# Fitting an antibody to the helices and loops of a DUF2442 protein

How does an antibody grip a surface where aromatic rings, exposed backbone and positively charged lysines sit side by side? This site on a bacterial DUF2442 domain-containing protein poses that problem, since covering nonpolar groups risks cutting their polar neighbors off from water. All structures and outcomes here are computed, with a structure prediction model's interface score standing in for an assay.

Target sequence: MEISVEHAEYIEKYLLNLKFSDGTEKTVDFGFFLHNSLNPMIKKYLNIEIFKKFTVEYGDLFWGDYDLCFPVADLYEGSI

Starting antibody Fv: VH: QVQLQESGPGLVKPSETLSLTCTVSGGSIRRSSWSWIRQPPGKGLEWIGYIDFRGTTDYNPSLKSRVTISVDTAKNQFSLNLNSVTAADTAVYYCARFGFERDPDTGNWVRSVVWGQGTPVTVSS VL: DIVMTQSPLSLPVTPGEPASMSCRSSQSLFDEDIETWLDWYLQKPGQSPQLLIYLISNRYSGVSDRFSGSGSGTNFTLKISRVEAEDVGVYYCMQATFLPVTFGPGTKVDIK

Structure prediction before any mutation:
């Protein structure tokens, strides 16, 4: 049975609280990933106002047209 | 603290493939992006490309047709292959991490840059 | 690709005196969403490059307050308020706002 993302809430800085299909809630910190990317299309998400424009749909967490996204398993384990 | 060490042959024949490995110690290769840079004798620095732990790469367009960068998370290493070398590829090769770390005392993101010591490679018959 | 240039290419200095060098990019390094990733490195003879200034004006940990950086757009400056003998080496600017990452040709600082 696959785990999916059902809900995401912005907390502060680069922290989102994620609710998963199995009822688990986890606060995930995206700051390390964003600060350590060399890709300009990723670095723009260091702008907090752009970072806040995430979408939860199709069981996924993503930004833009999947311009930035993460495997749900990585979000669930906190390995990003 | 993270440390980087280049290894590989120092002499490569023209038309062959230059292969180098960077070993990461004092930290995990996961969760970051890793670069290769080179410096020909008496000349400046040239960025070759980077790889992240997911295998996503981007390469300097001047070298893209000949370059492959790969990662081996089990060995905590990343590697450079440069095909069809000529004398113009003679250089000191560096691996590096251009990143940020969270300062545990302040919580702020501060620059964290690590270079290897460099490994000289000569392309000669 | 963004071409970085540096001036002067050779900078003879006298210990105790100030020094200044510049770095220019072929196109603006400004982006409305991305901080300008303009760094300065010193490569001392026989060593790997070491970071001095990052994101235009921030001193890296352990770097003397004699070093300062400034600039915007296409023009960037590194200043040394009082040169010391251990400042000898080649100073490179680097931009990583956009890919590929590109370096300037370096300013070689030597004692007169």
């Amino acid at each position: 049975m696959e785990i999916s993302v059902e809900h995401a809430e912005y907390i502060e800085k680069y922290l989102l609280n994620l609710k998963f299909s199995d009822g688990t809630e986890k606060t995930v910190d995206f700051g390390f990933f964003l600060h350590n990317s060399l890709n300009p299309m990723i670095k723009k998400y260091l702008n907090i106002e752009i970072f806040k424009k995430f979408t939860v749909e199709y069981g996924d967490l993503f930004w833009g047209d999947y311009d930035l996204c993460f495997p749900v398993a990585d979000l669930y384990e906190g390995s990003i | 603290q993270v440390q980087l060490q280049e290894s590989g042959p120092g002499l490569v024949k023209p038309s062959e493939t230059l292969s180098l490995t960077c070993t990461v110690s004092g930290g995990s290769i996961r969760r970051s992006s890793w670069s290769w840079i080179r410096q020909p004798p008496g000349k400046g620095l040239e960025w070759i490309g980077y790889i992240d732990f997911r295998g996503t790469t981007d390469y300097n367009p001047s070298l893209k047709s000949r370059v492959t960068i790969s990662v081996d998370t089990a060995k905590n290493q990343f590697s450079l292959n440069l095909n069809s070398v000529t004398a113009a590829d003679t250089a000191v090769y560096y691996c590096a991490r251009f990143g940020f770390e969270r300062d545990p005392d302040t919580g702020n993101w501060v620059r964290s840059v690590v270079w290897g010591q460099g490994t000289p490679v000569t392309v000669s018959s | 690709d963004i071409v970085m240039t540096q001036s002067p290419l050779s900078l003879p200095v006298t210990p105790g005196e100030p020094a200044s060098m510049s770095c220019r990019s072929s196109q603006s390094l400004f982006d409305e969403d991305i901080e300008t990733w303009l760094d300065w490195y010193l490569q001392k003879p026989g060593q790997s490059p070491q970071l001095l200034i990052y994101l235009i004006s921030n001193r890296y940990s352990g770097v003397s307050d004699r070093f300062s950086g400034s600039g915007s757009g296409t023009n960037f400056t590194l200043k040394i308020s009082r040169v010391e003998a251990e400042d000898v080496g080649v100073y490179y600017c680097m931009q990583a706002t956009f890919l590929p990452v590109t370096f300037g040709p370096g300013t070689k600082v030597d004692i007169k």

Numbering runs sequentially along each chain, and antibody residues are marked heavy or light. Each trial alters the parent sequence, the best design so far, and is judged against it.

## CDR-L1 and its neighboring loops

What follows from I to R at light position 34, together with F to L at light position 98?

Result: Predicted affinity is lower. Light I34 rests against target P40, K43 and K44, whereas arginine keeps only K43 and brings like charges together. Light 98 grazes target P40 either way. Repulsion is a plausible cause, though the changes are not tested separately.

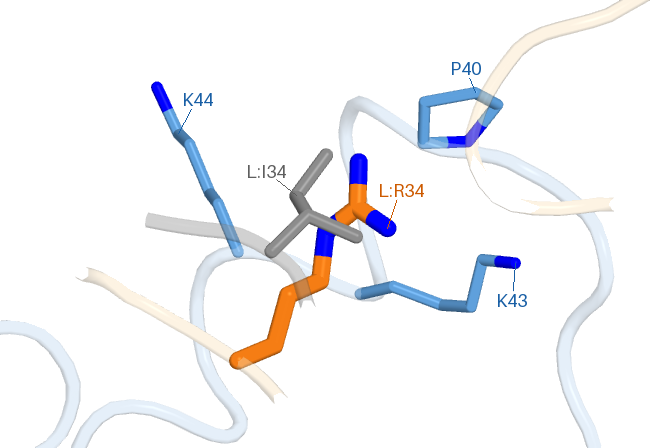
I to R at light position 34, with the old side chain gray, the new one orange, and target P40, K43 and K44 blue. Each close-up shows one of several predicted models, with close polar atoms joined by dashes; only those that persist from model to model count as bonds in the text.

What about S to D at heavy position 33, with D to F at light position 33?

Result: The pair is superior by the score and enters the parent sequence. Heavy 33 trades a hydrogen bond to the backbone of target N36 for one to that of L38, and now lies against S37 and L38. Light F33 keeps target K44 and I50 and adds N47, its ring perhaps suiting their nonpolar parts. Either change could supply the gain.

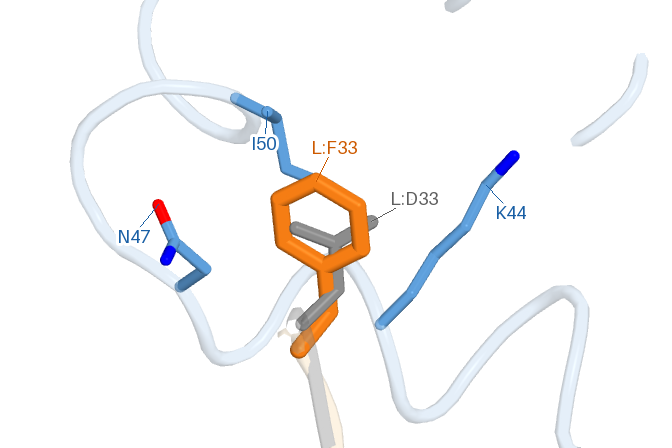
D to F at light position 33, beside target K44, N47 and I50.

## CDR-H2 and CDR-L3

How does F to Y at heavy position 53 fare?

Result: The score is about level, so the parent sequence stays. Both rings lean on target F33, and the new hydroxyl hydrogen-bonds to target D74. That bond may only repay the cost of displacing water.

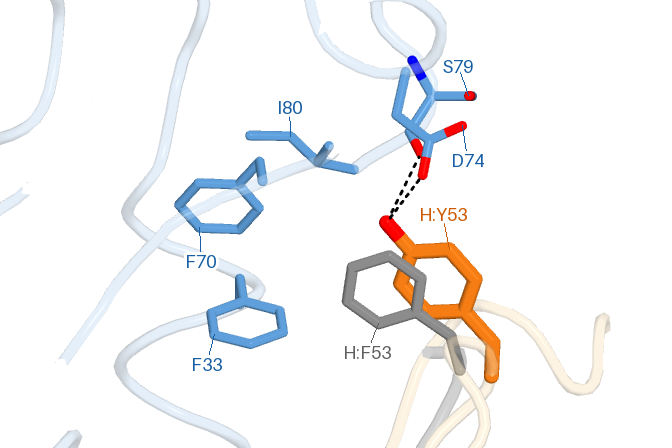
F to Y at heavy position 53, near target F33, F70 and D74.

What does L to P at light position 99 do?

Result: It underperforms in silico. Both residues touch target P40, so the contacts leave the loss unexplained. Proline may constrain the backbone of CDR-L3 awkwardly.

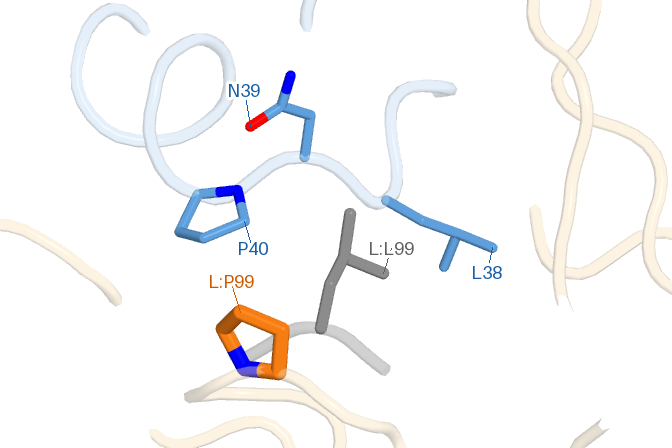
L to P at light position 99, with target L38, N39 and P40.

And A to E at light position 96, in the same loop?

Result: This is computed to be unfavorable. The alanine's backbone hydrogen-bonds to target K43, while glutamate merely brushes K43 and L38. Elsewhere, heavy D33 gains a backbone bond to target N36, but heavy F53, heavy E101 and light F33 part from target F33, F32 and K44, respectively. The larger side chain may fit poorly despite its complementary charge.

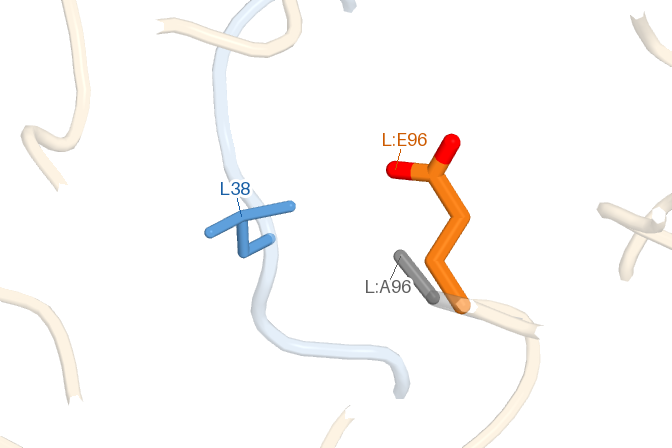
A to E at light position 96, near target L38.

## CDR-H3 and the CDR1 loops

What happens with V to D at heavy position 113?

Result: Predicted affinity is higher, and the change is carried forward. Neither residue has lasting contact with the target. An indirect effect on the shape of CDR-H3 is possible, but the contacts offer no explanation.

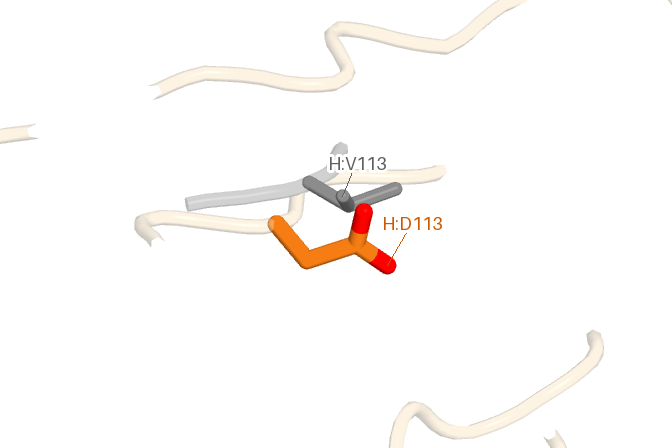
V to D at heavy position 113, with no target residue close enough to draw.

How does I to T at light position 34 compare?

Result: Threonine is inferior by the score. It retains target K43 but gives up P40 and K44. Being smaller and more polar, it probably covers the proline ring and the lysines' hydrocarbon stems less well.

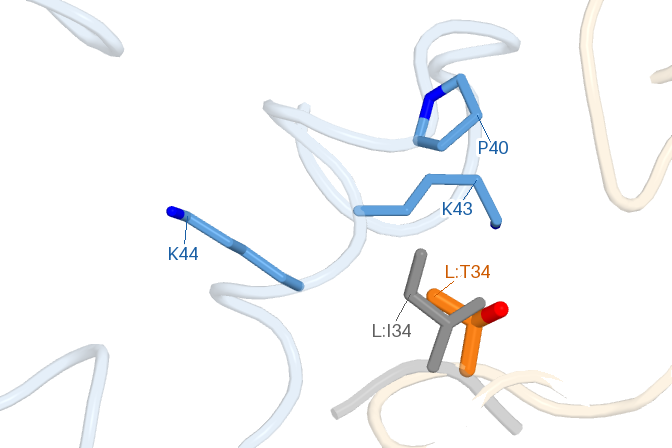
I to T at light position 34, facing target P40, K43 and K44.

What comes of W to T at heavy position 109?

Result: Predicted affinity is far lower. Tryptophan spans target G31, F32 and H35 along a helix, while threonine reaches only H35. Light F33 also loses target N47, and heavy R102 leaves the like-charged target K13. Glycine leaves room on a helix surface, which a broad, flat ring seems well suited to fill.

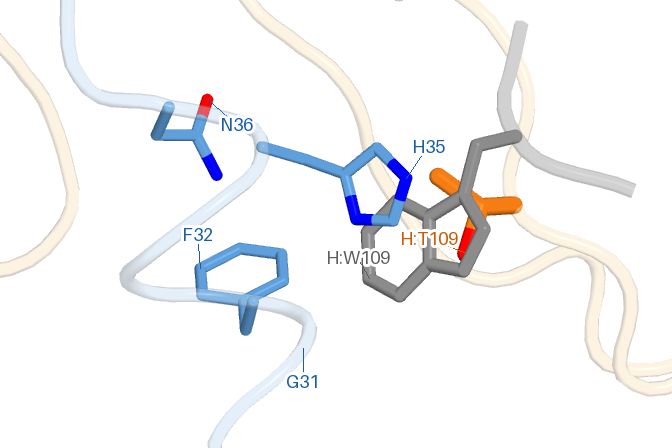
W to T at heavy position 109, with target G31, F32, H35 and N36.

What about D to E at heavy position 33, plus G to L at heavy position 99?

Result: Together they underperform badly in silico. Heavy E33 keeps the bond to the backbone of target L38 and adds one to S37, but no longer nestles against L38. Heavy 99 goes from skimming target N36 to pressing on F32. The longer acid or the loss of glycine's flexibility could be responsible, and this trial cannot separate them.

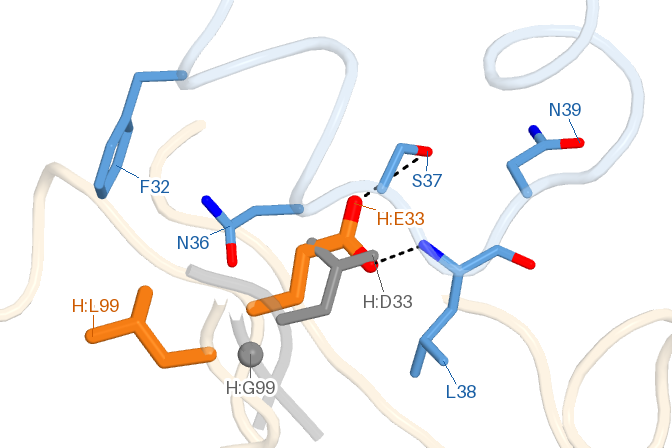
D to E at heavy position 33 and G to L at heavy position 99, near target F32, N36, S37 and L38.

Does E to K at heavy position 101 matter?

Result: Predicted affinity is essentially unchanged, and glutamate stays. It only just reaches target F32, and lysine makes no stable contact. The position probably faces mostly solvent, where either charge is tolerated.

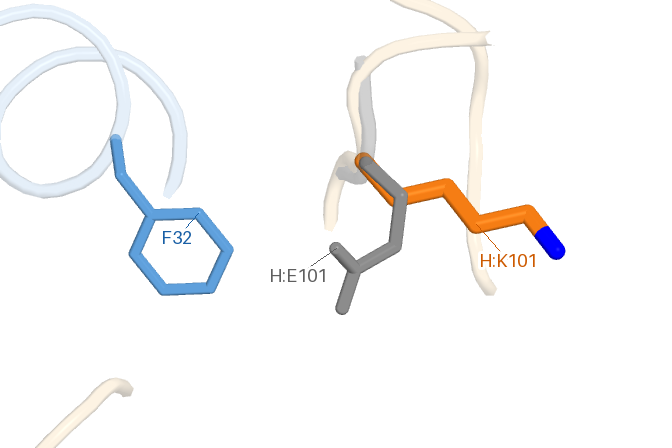
E to K at heavy position 101, beside target F32.

## CDR-L3 and CDR-H1

How does L to Y at light position 99 fare?

Result: The computed effect is unfavorable. In this parent sequence, leucine meets target L38 and P40, whereas tyrosine meets only P40. Since proline also loses here, leucine's particular shape seems to matter beyond simply reaching P40.

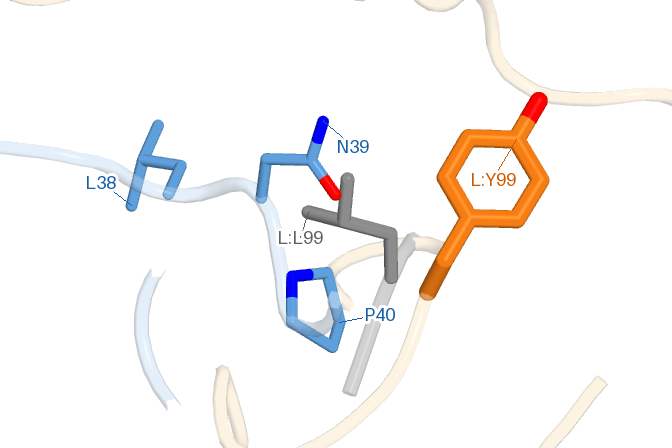
L to Y at light position 99, with target L38, N39 and P40.

What does R to Y at heavy position 31 do?

Result: The designs are comparable in silico, so arginine remains. It lies against target F32, while tyrosine instead meets target F33, F70, S79 and I80 and hydrogen-bonds to D74. As at heavy 53, reaching D74 brings no clear predicted gain.

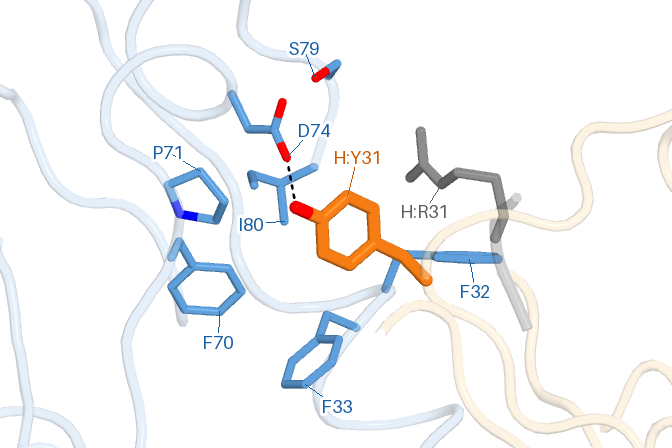
R to Y at heavy position 31, among target F32, F33, F70, D74 and I80.

And T to D at light position 97?

Result: The score barely moves, and the change is not kept. Threonine grazes target P40, and aspartate also grazes K43. Light I34 exchanges target P40 for L46, while light F33 loses target K44 and I50. Any charge attraction may be offset by that lost packing.

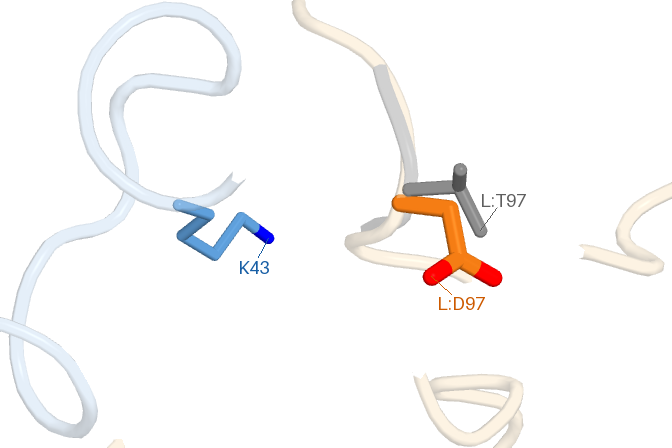
T to D at light position 97, near target K43.

What follows from R to H at heavy position 31, with S to Q at heavy position 35?

Result: By the score, this pair is inferior. Heavy 31 still sits against target F32 and heavy 35 still skims target L38, but heavy F98 loses its contact with L38. The bulkier glutamine might disturb that neighborhood, though neither change is isolated.

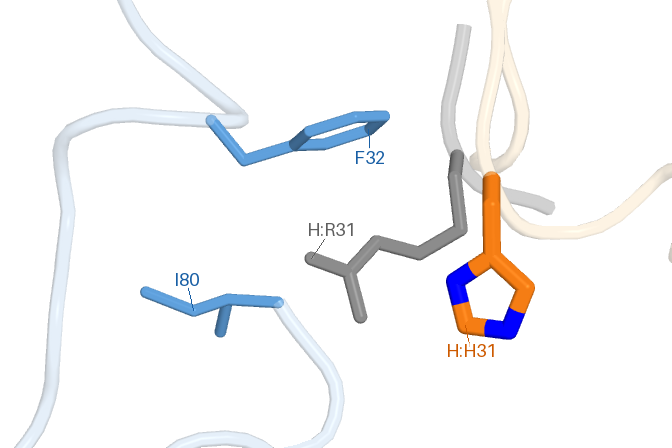
R to H at heavy position 31, with target F32 and I80.

What about R to Y at heavy position 31, with F to L at heavy position 100?

Result: The combination is computed to be strongly unfavorable. Heavy L100 preserves the backbone hydrogen bond to target N36 but loses the ring's contact with H35. Heavy Y31 again leaves target F32 for the patch around D74.

The whole antibody shifts. Heavy Y50 reaches target N39, heavy R54 bonds to the backbone of target D67, and heavy F98, heavy R102 and light F33 move off target L38, K13 and K44, respectively. Because heavy Y31 alone is neutral, losing heavy F100 is the likely cause.

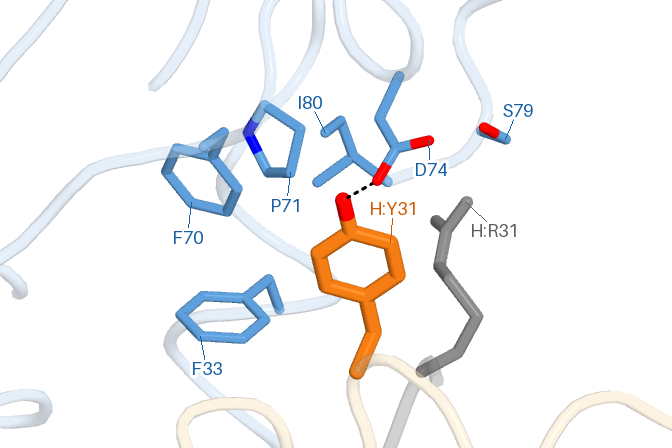
R to Y at heavy position 31, near target F33, F70 and D74, with the old binder laid onto the new pose.

## Around target L38 and P40

What happens with Y to T at heavy position 50?

Result: Threonine underperforms in silico. It still touches target L38, but heavy D33 stops packing against that leucine. The tyrosine ring may help hold the surrounding pocket in shape.

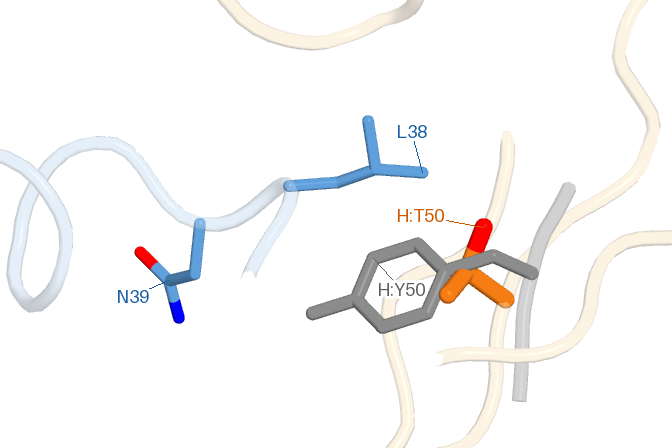
Y to T at heavy position 50, beside target L38 and N39.

How does I to L at light position 34 compare?

Result: Leucine outperforms isoleucine in silico and is kept. Both meet target P40, K43 and K44, so the contacts do not explain the gain. Leucine retains the nonpolar character that arginine and threonine lack, and its different branching may fit more closely.

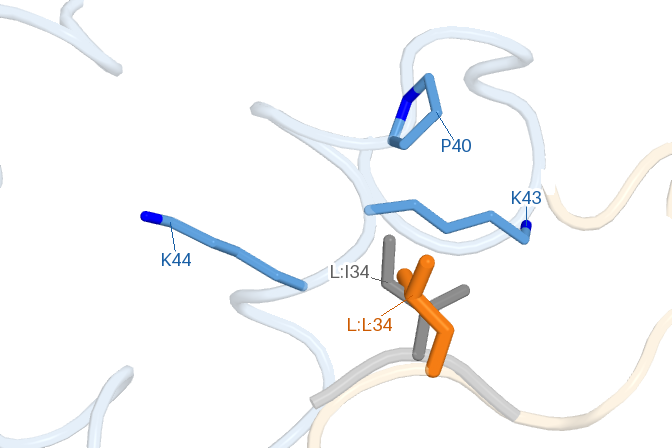
I to L at light position 34, facing target P40, K43 and K44.

## The whole interface

The best design overall carries S to D at heavy position 33, V to D at heavy position 113, D to F at light position 33 and I to L at light position 34. Its predicted affinity is far higher than the starting design's, and its interface is modelled with confidence.

Final sequence: VH: QVQLQESGPGLVKPSETLSLTCTVSGGSIRRSDWSWIRQPPGKGLEWIGYIDFRGTTDYNPSLKSRVTISVDTAKNQFSLNLNSVTAADTAVYYCARFGFERDPDTGNWVRSDVWGQGTPVTVSS VL: DIVMTQSPLSLPVTPGEPASMSCRSSQSLFDEFLETWLDWYLQKPGQSPQLLIYLISNRYSGVSDRFSGSGSGTNFTLKISRVEAEDVGVYYCMQATFLPVTFGPGTKVDIK

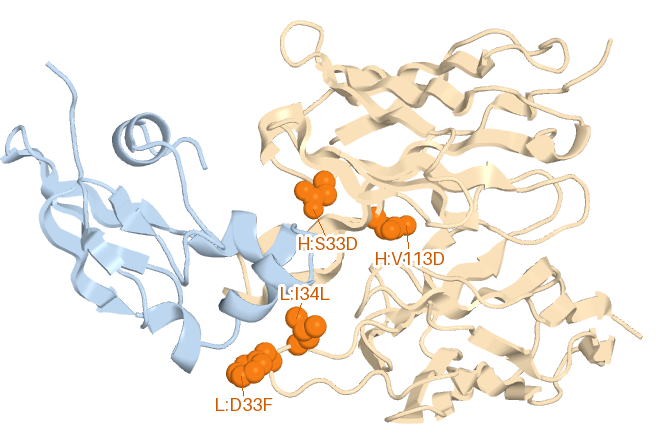
The final complex, with the target pale blue, the antibody pale orange and the changed side chains as orange spheres.

The predictions favor large aromatics against the target helix from G31 to N36, supplied by heavy W109 and F100. Around target L38 they favor a pocket of heavy Y50, heavy F98 and light W37, with heavy D33 bonding to the target backbone. Near target P40 and its neighboring lysines, they favor leucine at light 34 and 99 and a small residue at light 96. Heavy D33 and light F33 are supported only as a pair, while heavy D113 helps without steady contact.

By these predictions, a design should avoid shrinking the central aromatics, putting polar or positive side chains at light 34, or enlarging heavy 33 and 99 together. Extra hydrogen bonds to target D74 and acids in CDR-L3 near target K43 bring no computed gain, suggesting that this site chiefly rewards well-shaped nonpolar contact.